Two Helices on a Helical Target: Reading a Minibinder Interface One Substitution at a Time

The target is a DUF4332 domain-containing protein from a Deltaproteobacteria bacterium, and the sequence shown may be only one domain of it. The binder is a 64-residue minibinder. Structures and outcomes alike are computed here, not measured: each verdict on binding comes from a predicted model of the complex and how favorable its interface looks.

Target sequence: MRHFTAPEQLRSAREGDFSERTVLEQIYGKAVWELLLRNPRVTLPEITRIARNPKVPKPLVELICGNAGWLSNGTLRRSLLKNPQLGGAPLDKVLRAMPKGELAALIRQPSYPQPVRQAIKKLLGR

Starting design: MSPALRRAMRRFKEAVELYEEAARNSQGYNSSWNEKNDREADRRHREAARAAREVVRVAREESQ

In the starting model, two binder helices lie against the target. From helix 1, F12 rests against the target's S19, T22 and V23, V16 meets its F18, and Y19 covers F18, T43 and P45 while hydrogen-bonding to T43. From helix 2, H45 sits over the target's F18, P45, E46 and R49. A48 and A52 are small residues at close approaches, A48 to F18 and A52 to T22 and V23. Further along, R53 hydrogen-bonds to the target's Q26 and V56 touches I27. Charged and polar contacts fill in the other end: E35 pairs with the target's R78, D42 pairs with R52, and D38 hydrogen-bonds to N73 and T75.

Each variant below is compared with the template, meaning the best design so far. Try answering each question before reading its result.

1. Is it true that H45->F would leave binding to the target unaffected? H45 is on binder helix 2, where its ring lies against the target's F18, P45, E46 and R49. The substitution keeps an aromatic ring but removes the polar nitrogens.
Result: No, binding is predicted to drop, and by a lot. The template stays as it was. The model cannot place F45 with confidence, so no new contacts can be read. A likely reason is that a purely greasy ring suits the charged neighbors E46 and R49 less well.

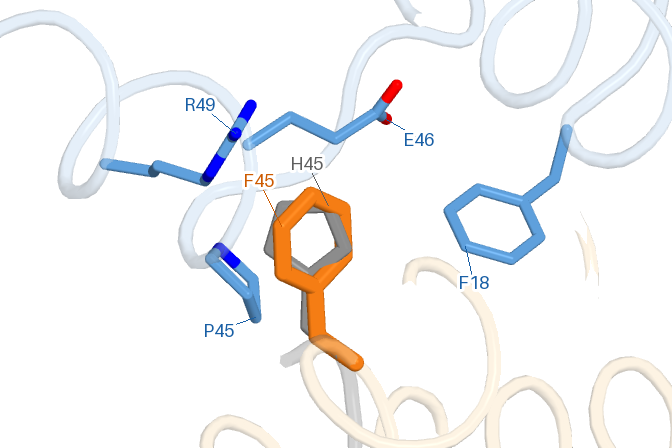
Close-up of H45->F, with the old side chain in gray, the new one in orange and the target's F18, P45, E46 and R49 in blue. Dashes in these pictures mark polar contacts in a single prediction; only those that persist from model to model count as bonds in the text.

2. Should A48->V go into the affinity-maturation round? A48 is on binder helix 2, and its small methyl group sits against the target's F18. Valine is also greasy, but bulkier.
Result: No; it seems to undermine binding, with a large predicted loss. The template is unchanged. The model gives no trustworthy placement for V48. Since the polarity hardly changes, the added bulk is the likelier problem, perhaps because the helix needs to come close to F18.

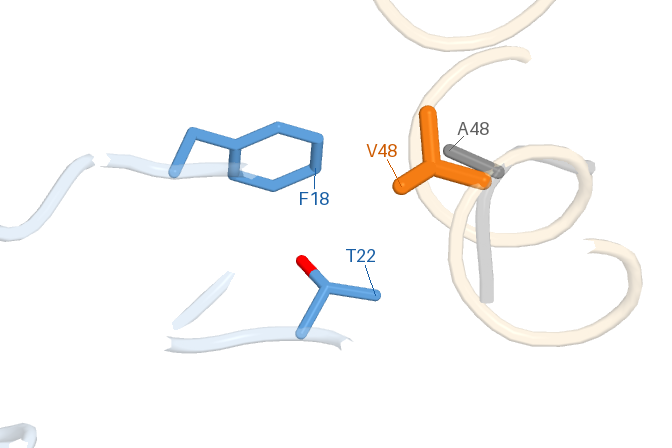
Close-up of A48->V, laid onto the earlier design's pose, with the target's F18 and T22.

3. Which better describes the F12->T variant: a stronger binder than the running best, or a weaker one? F12 is on binder helix 1, with its ring against the target's S19, T22 and V23. Threonine is smaller, partly polar and not aromatic.
Result: A weaker one, by a wide margin in the prediction. The template stays. T12 has no reliably modelled contacts. The probable cause is lost greasy surface, since threonine can cover much less of the target than phenylalanine does.

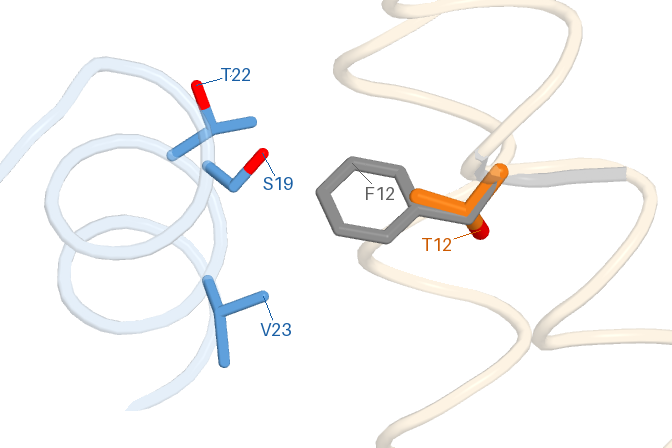
Close-up of F12->T, laid onto the earlier design's pose, with the target's S19, T22 and V23.

4. Could you give a verdict on Y29->P/A49->V: a help, a hindrance, or neither for binding the target? Y29 is in the loop between the binder's helices and has no steady contact with the target. A49, on helix 2, only grazes the target's T22 and Q26.
Result: A help; predicted binding improves. Both substitutions are carried forward, so the template now has P29 and V49. P29 still has no steady contact with the target, while V49 now rests against the target's R49. The larger side chain may add useful contact there, but the two changes came together and the gain cannot be assigned to either.

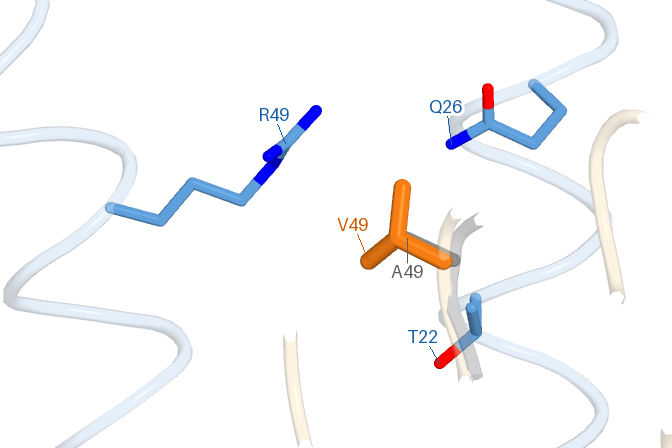
Close-up of A49->V, with the target's T22, Q26 and R49.

5. How would F12->Y/A41->V change the binder's engagement with the target? F12, on helix 1, covers the target's S19, T22 and V23. A41, on helix 2, makes only slight contact with the target's P45. Tyrosine adds a hydroxyl to the ring at 12, and valine adds bulk at 41.
Result: It weakens engagement, with a large predicted loss. The template keeps F12 and A41. Neither new residue is placed confidently. The added hydroxyl may sit poorly where a plain ring was, but the pairing leaves open which substitution does the harm.

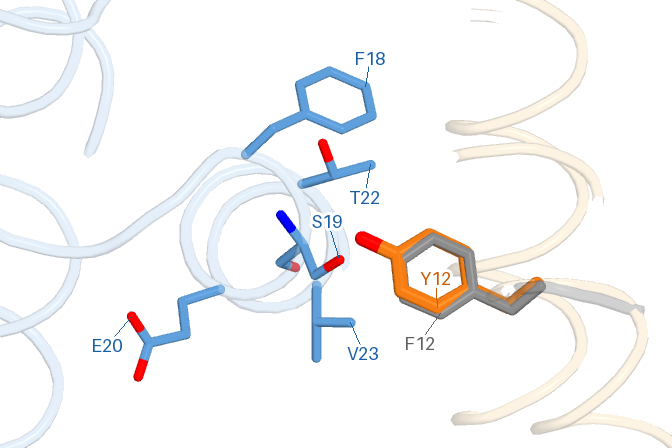
Close-up of F12->Y, laid onto the earlier design's pose, with the target's F18, S19, E20, T22 and V23.

6. Is it true that F12->Y/E35->M would leave binding to the target unaffected? F12 has the same contacts with the target's S19, T22 and V23. E35, at the start of helix 2, forms a salt bridge with the target's R78, which methionine cannot do because it has no charge.
Result: No, binding is predicted to drop far below the template, which stays as it was. The model offers no dependable contacts for Y12 or M35. Losing the charge pair with R78 could contribute, as could the altered ring at 12; the variant does not separate them.

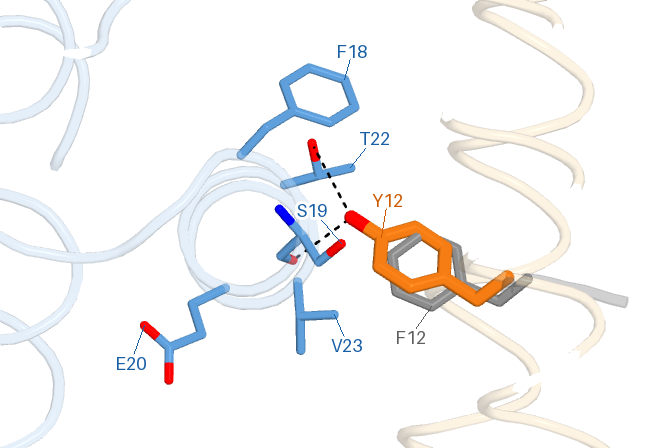
Close-up of F12->Y, with the target's F18, S19, E20, T22 and V23.

7. Should Q27->T/H45->F go into the affinity-maturation round? Q27, near the end of helix 1, just brushes the target's L44. H45, on helix 2, lies over the target's F18, P45, E46 and R49.
Result: No; it seems to undermine binding, and the predicted loss is large. The template is kept. Neither T27 nor F45 has a confident placement. H45->F alone gave a similarly large loss on the starting design, so the missing polar groups at 45 are a reasonable suspect, though the share due to Q27->T is unknown.

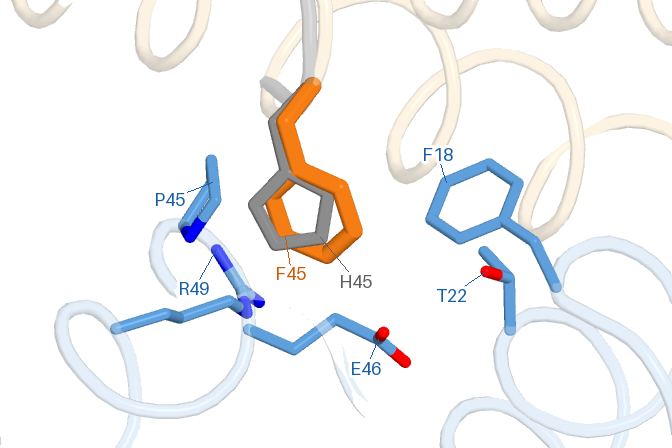
Close-up of H45->F, laid onto the earlier design's pose, with the target's F18, T22, P45, E46 and R49.

8. Which better describes the Y19->A/R60->A variant: a stronger binder than the running best, or a weaker one? Y19, on helix 1, covers the target's F18, T43 and P45 and hydrogen-bonds to T43. R60, late in helix 2, lightly touches the target's I27. Alanine cuts both side chains down to a methyl group.
Result: A weaker one, with predicted binding far below the template, which does not change. No contacts can be read for either alanine. Y19 had much more contact to lose, so its missing ring and hydrogen bond are the likelier cause, but the pair is not separated here.

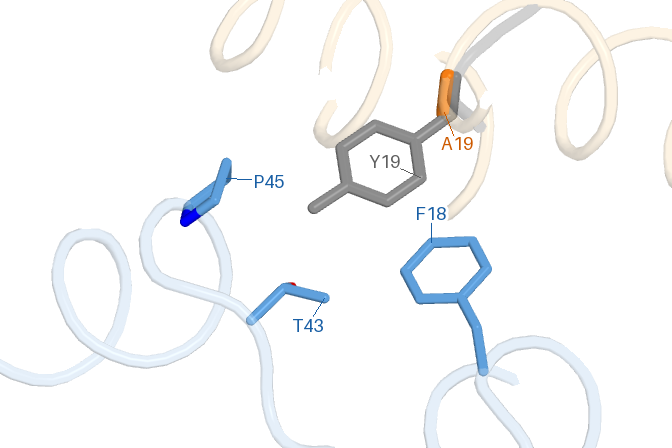
Close-up of Y19->A, laid onto the earlier design's pose, with the target's F18, T43 and P45.

9. Could you give a verdict on D42->H: a help, a hindrance, or neither for binding the target? D42 is on binder helix 2 and forms a salt bridge with the target's R52. Histidine gives up the negative charge and brings a polar aromatic ring.
Result: A help; predicted binding improves, and H42 joins P29 and V49 in the template. H42 now rests against the target's P45, T48 and T75. Nearby, V56 gains contact with the target's Q26, while D38 no longer lies against T75. The wider contact of the ring may more than repay the lost salt bridge.

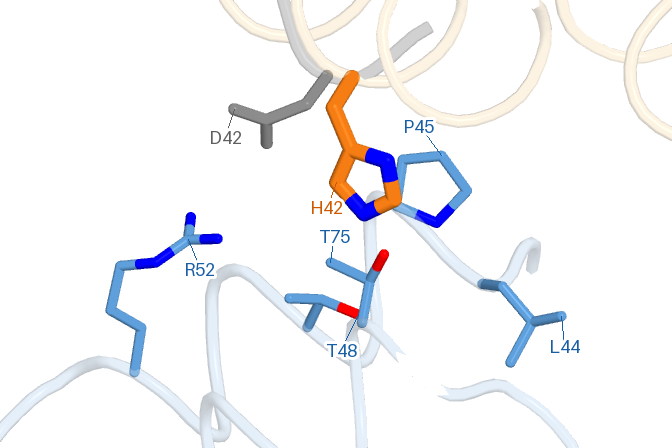
Close-up of D42->H, with the target's L44, P45, T48, R52 and T75.

10. How would F12->W change the binder's engagement with the target? F12 still covers the target's S19, T22 and V23 from helix 1. Tryptophan is also aromatic, but larger.
Result: It weakens engagement, and the predicted loss is large. The template keeps F12. Here the new contacts are visible: W12 rests against the target's S19 and V23 and hydrogen-bonds to T22, while the binder's V16 gains contact with S19. These contacts do not explain the loss. The larger ring may simply fit less well, but that is only a guess.

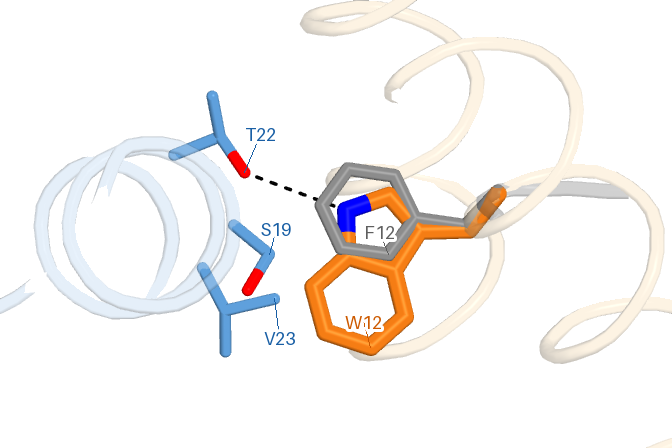
Close-up of F12->W, with the target's S19, T22 and V23.

11. Is it true that Y19->M would leave binding to the target unaffected? Y19 lies against the target's F18, T43 and P45 and hydrogen-bonds to T43. Methionine is long and greasy, but has neither a ring nor a hydroxyl.
Result: No, binding is predicted to drop sharply, and the template stays put. M19 is not placed with confidence. With this substitution made alone, the loss points to position 19 itself: greasy length does not seem to replace an aromatic ring with a hydroxyl.

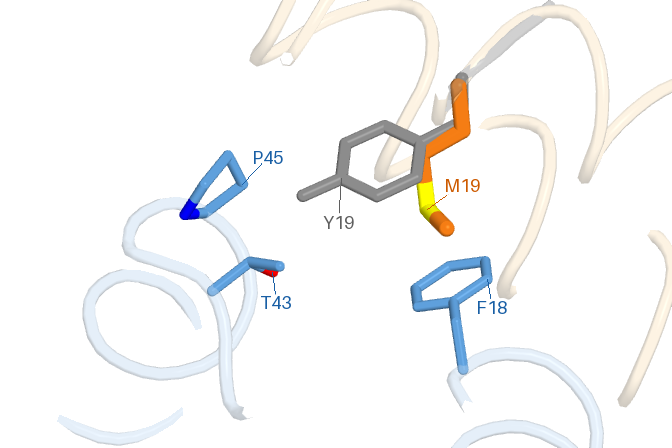
Close-up of Y19->M, laid onto the earlier design's pose, with the target's F18, T43 and P45.

12. Should F12->L/H45->L go into the affinity-maturation round? F12 meets the target's S19, T22 and V23 from helix 1, and H45 meets F18, P45, E46 and R49 from helix 2. Leucine is greasy but not aromatic.
Result: No; it seems to undermine binding, with a large predicted loss. The template is unchanged, and neither leucine has readable contacts. Two rings are lost at once, which may matter at both sites, but the variant cannot say how much each contributes.

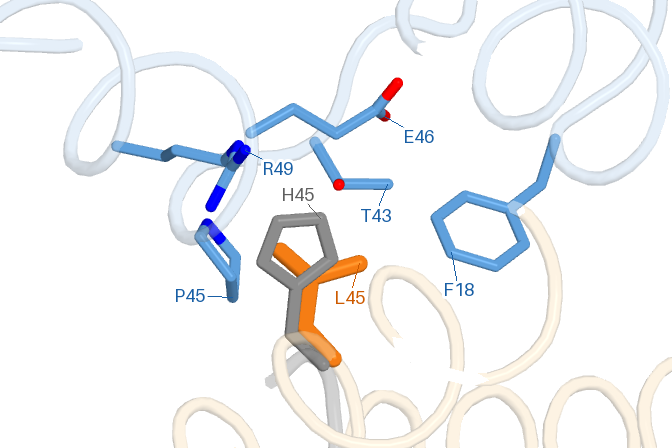
Close-up of H45->L, laid onto the earlier design's pose, with the target's F18, T43, P45, E46 and R49.

13. Which better describes the F12->T variant, now made on the template with P29, H42 and V49: a stronger binder than the running best, or a weaker one? F12 has the same target neighbors as before: S19, T22 and V23.
Result: A weaker one, again with a large predicted loss, so F12 stays. T12 has no confident placement. The changes elsewhere in the template do not make up for the substitution, which fits the idea that threonine is too small and too polar to replace the ring.

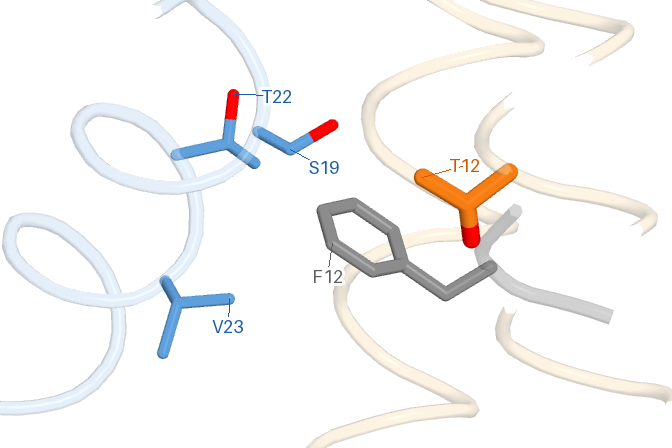
Close-up of F12->T, with the target's S19, T22 and V23.

14. Could you give a verdict on R53->Y/R60->K: a help, a hindrance, or neither for binding the target? Both residues are on helix 2. R53 lies against the target's Q26 and hydrogen-bonds to it, though it is also near the like-charged R49. R60 hydrogen-bonds to the backbone of the target's I27.
Result: A hindrance, and a large one by prediction. The template keeps both arginines. Neither new side chain is placed reliably. Tyrosine removes the awkward charge near R49, yet the variant still loses; the arginines' hydrogen bonds may be worth more, though the two effects are not separated.

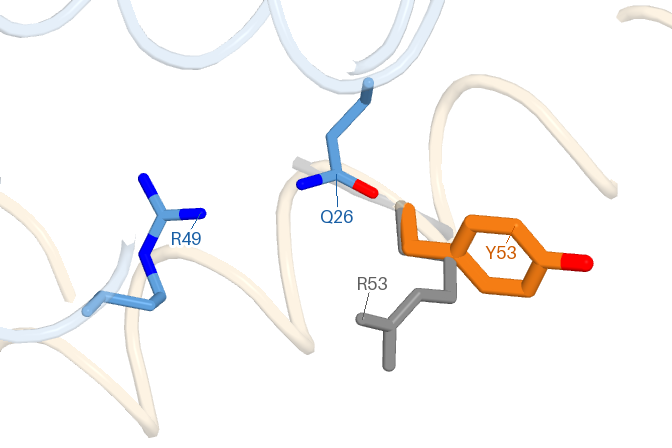
Close-up of R53->Y, with the target's Q26 and R49.

15. How would A52->E change the binder's engagement with the target? A52, on helix 2, is a small residue against the target's T22 and V23. Glutamate is longer and negatively charged.
Result: It weakens engagement, with predicted binding far below the template, which is kept. E52 has no trustworthy contacts. The likely reason is that a bulky charge is poorly suited to a close contact that includes the greasy V23.

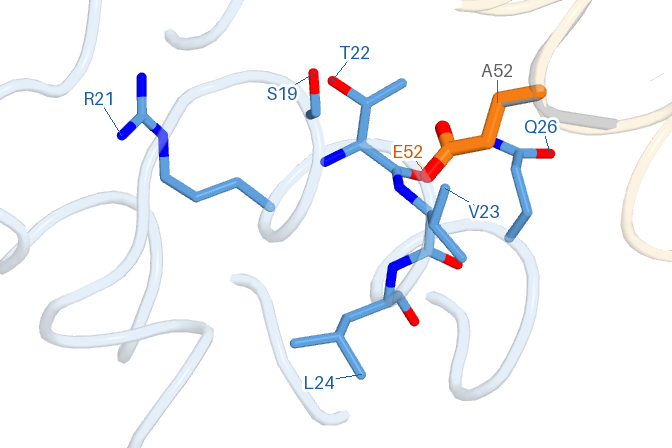
Close-up of A52->E, laid onto the earlier design's pose, with the target's S19, R21, T22, V23, L24 and Q26.

16. Is it true that F12->E/D38->S would leave binding to the target unaffected? F12 covers the target's S19, T22 and V23. D38, early in helix 2, hydrogen-bonds to the target's T75. Glutamate puts a charge in place of the ring, and serine is shorter than aspartate and uncharged.
Result: No, binding is predicted to drop by a large amount, and the template stays. Neither E12 nor S38 is placed with confidence. Swapping a greasy ring for a charge is a plausible cause, but the part played by D38->S remains open.

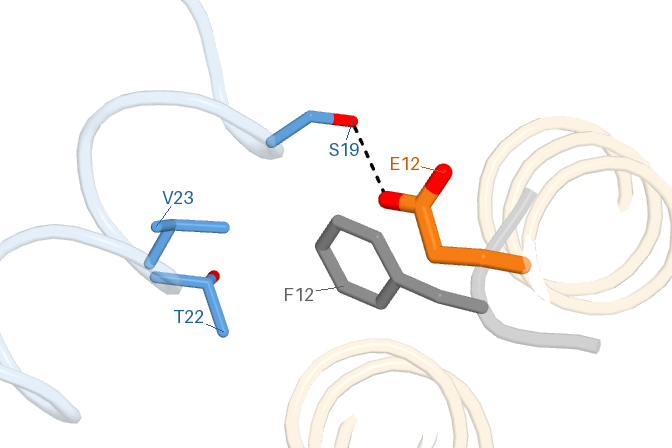
Close-up of F12->E, with the target's S19, T22 and V23.

The overall best is therefore the template reached with D42->H: the starting design plus Y29->P, A49->V and D42->H. It is predicted to bind far better than the start, and its interface is modelled with confidence.

Final design: MSPALRRAMRRFKEAVELYEEAARNSQGPNSSWNEKNDREAHRRHREAVRAAREVVRVAREESQ

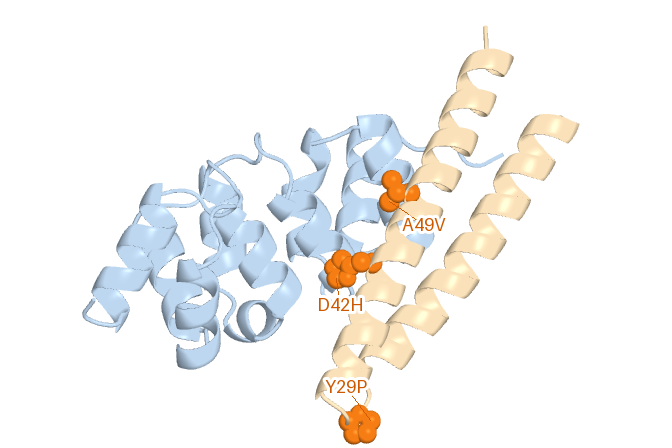
The whole final complex, with the target in pale blue, the binder in pale orange and the side chains that differ from the start as orange spheres.

What this target wants from a binder

On helix 1, the predictions favor phenylalanine at 12, against the target's S19, T22 and V23. Threonine and tryptophan each lose heavily on their own, and every variant with tyrosine, leucine or glutamate there also loses, though always alongside a second change. At 19, keep tyrosine, which offers both a ring and a hydrogen bond to the target's T43; methionine alone is not enough.

On helix 2, keep alanine at 48 and 52, where the helix meets the target's F18, T22 and V23. Avoid valine at 48 and glutamate at 52. Position 45 favors histidine, a ring with polar character beside the target's E46 and R49; phenylalanine alone is predicted to be much worse. Position 42 favors histidine over aspartate, trading a salt bridge for broader contact with the target's P45, T48 and T75.

Other lessons are less certain. Valine at 49 touches the target's R49, but its benefit is not separated from that of proline at 29. Arginines at 53 and 60 and aspartate at 38 make hydrogen bonds that look worth keeping, yet they were changed only alongside other residues. V16 and V56 supply greasy contact and were never varied.

Overall, the predictions favor well-fitted aromatic residues at 12, 19, 42 and 45, small residues where the helix comes close, and caution about adding bulk or charge at those close contacts.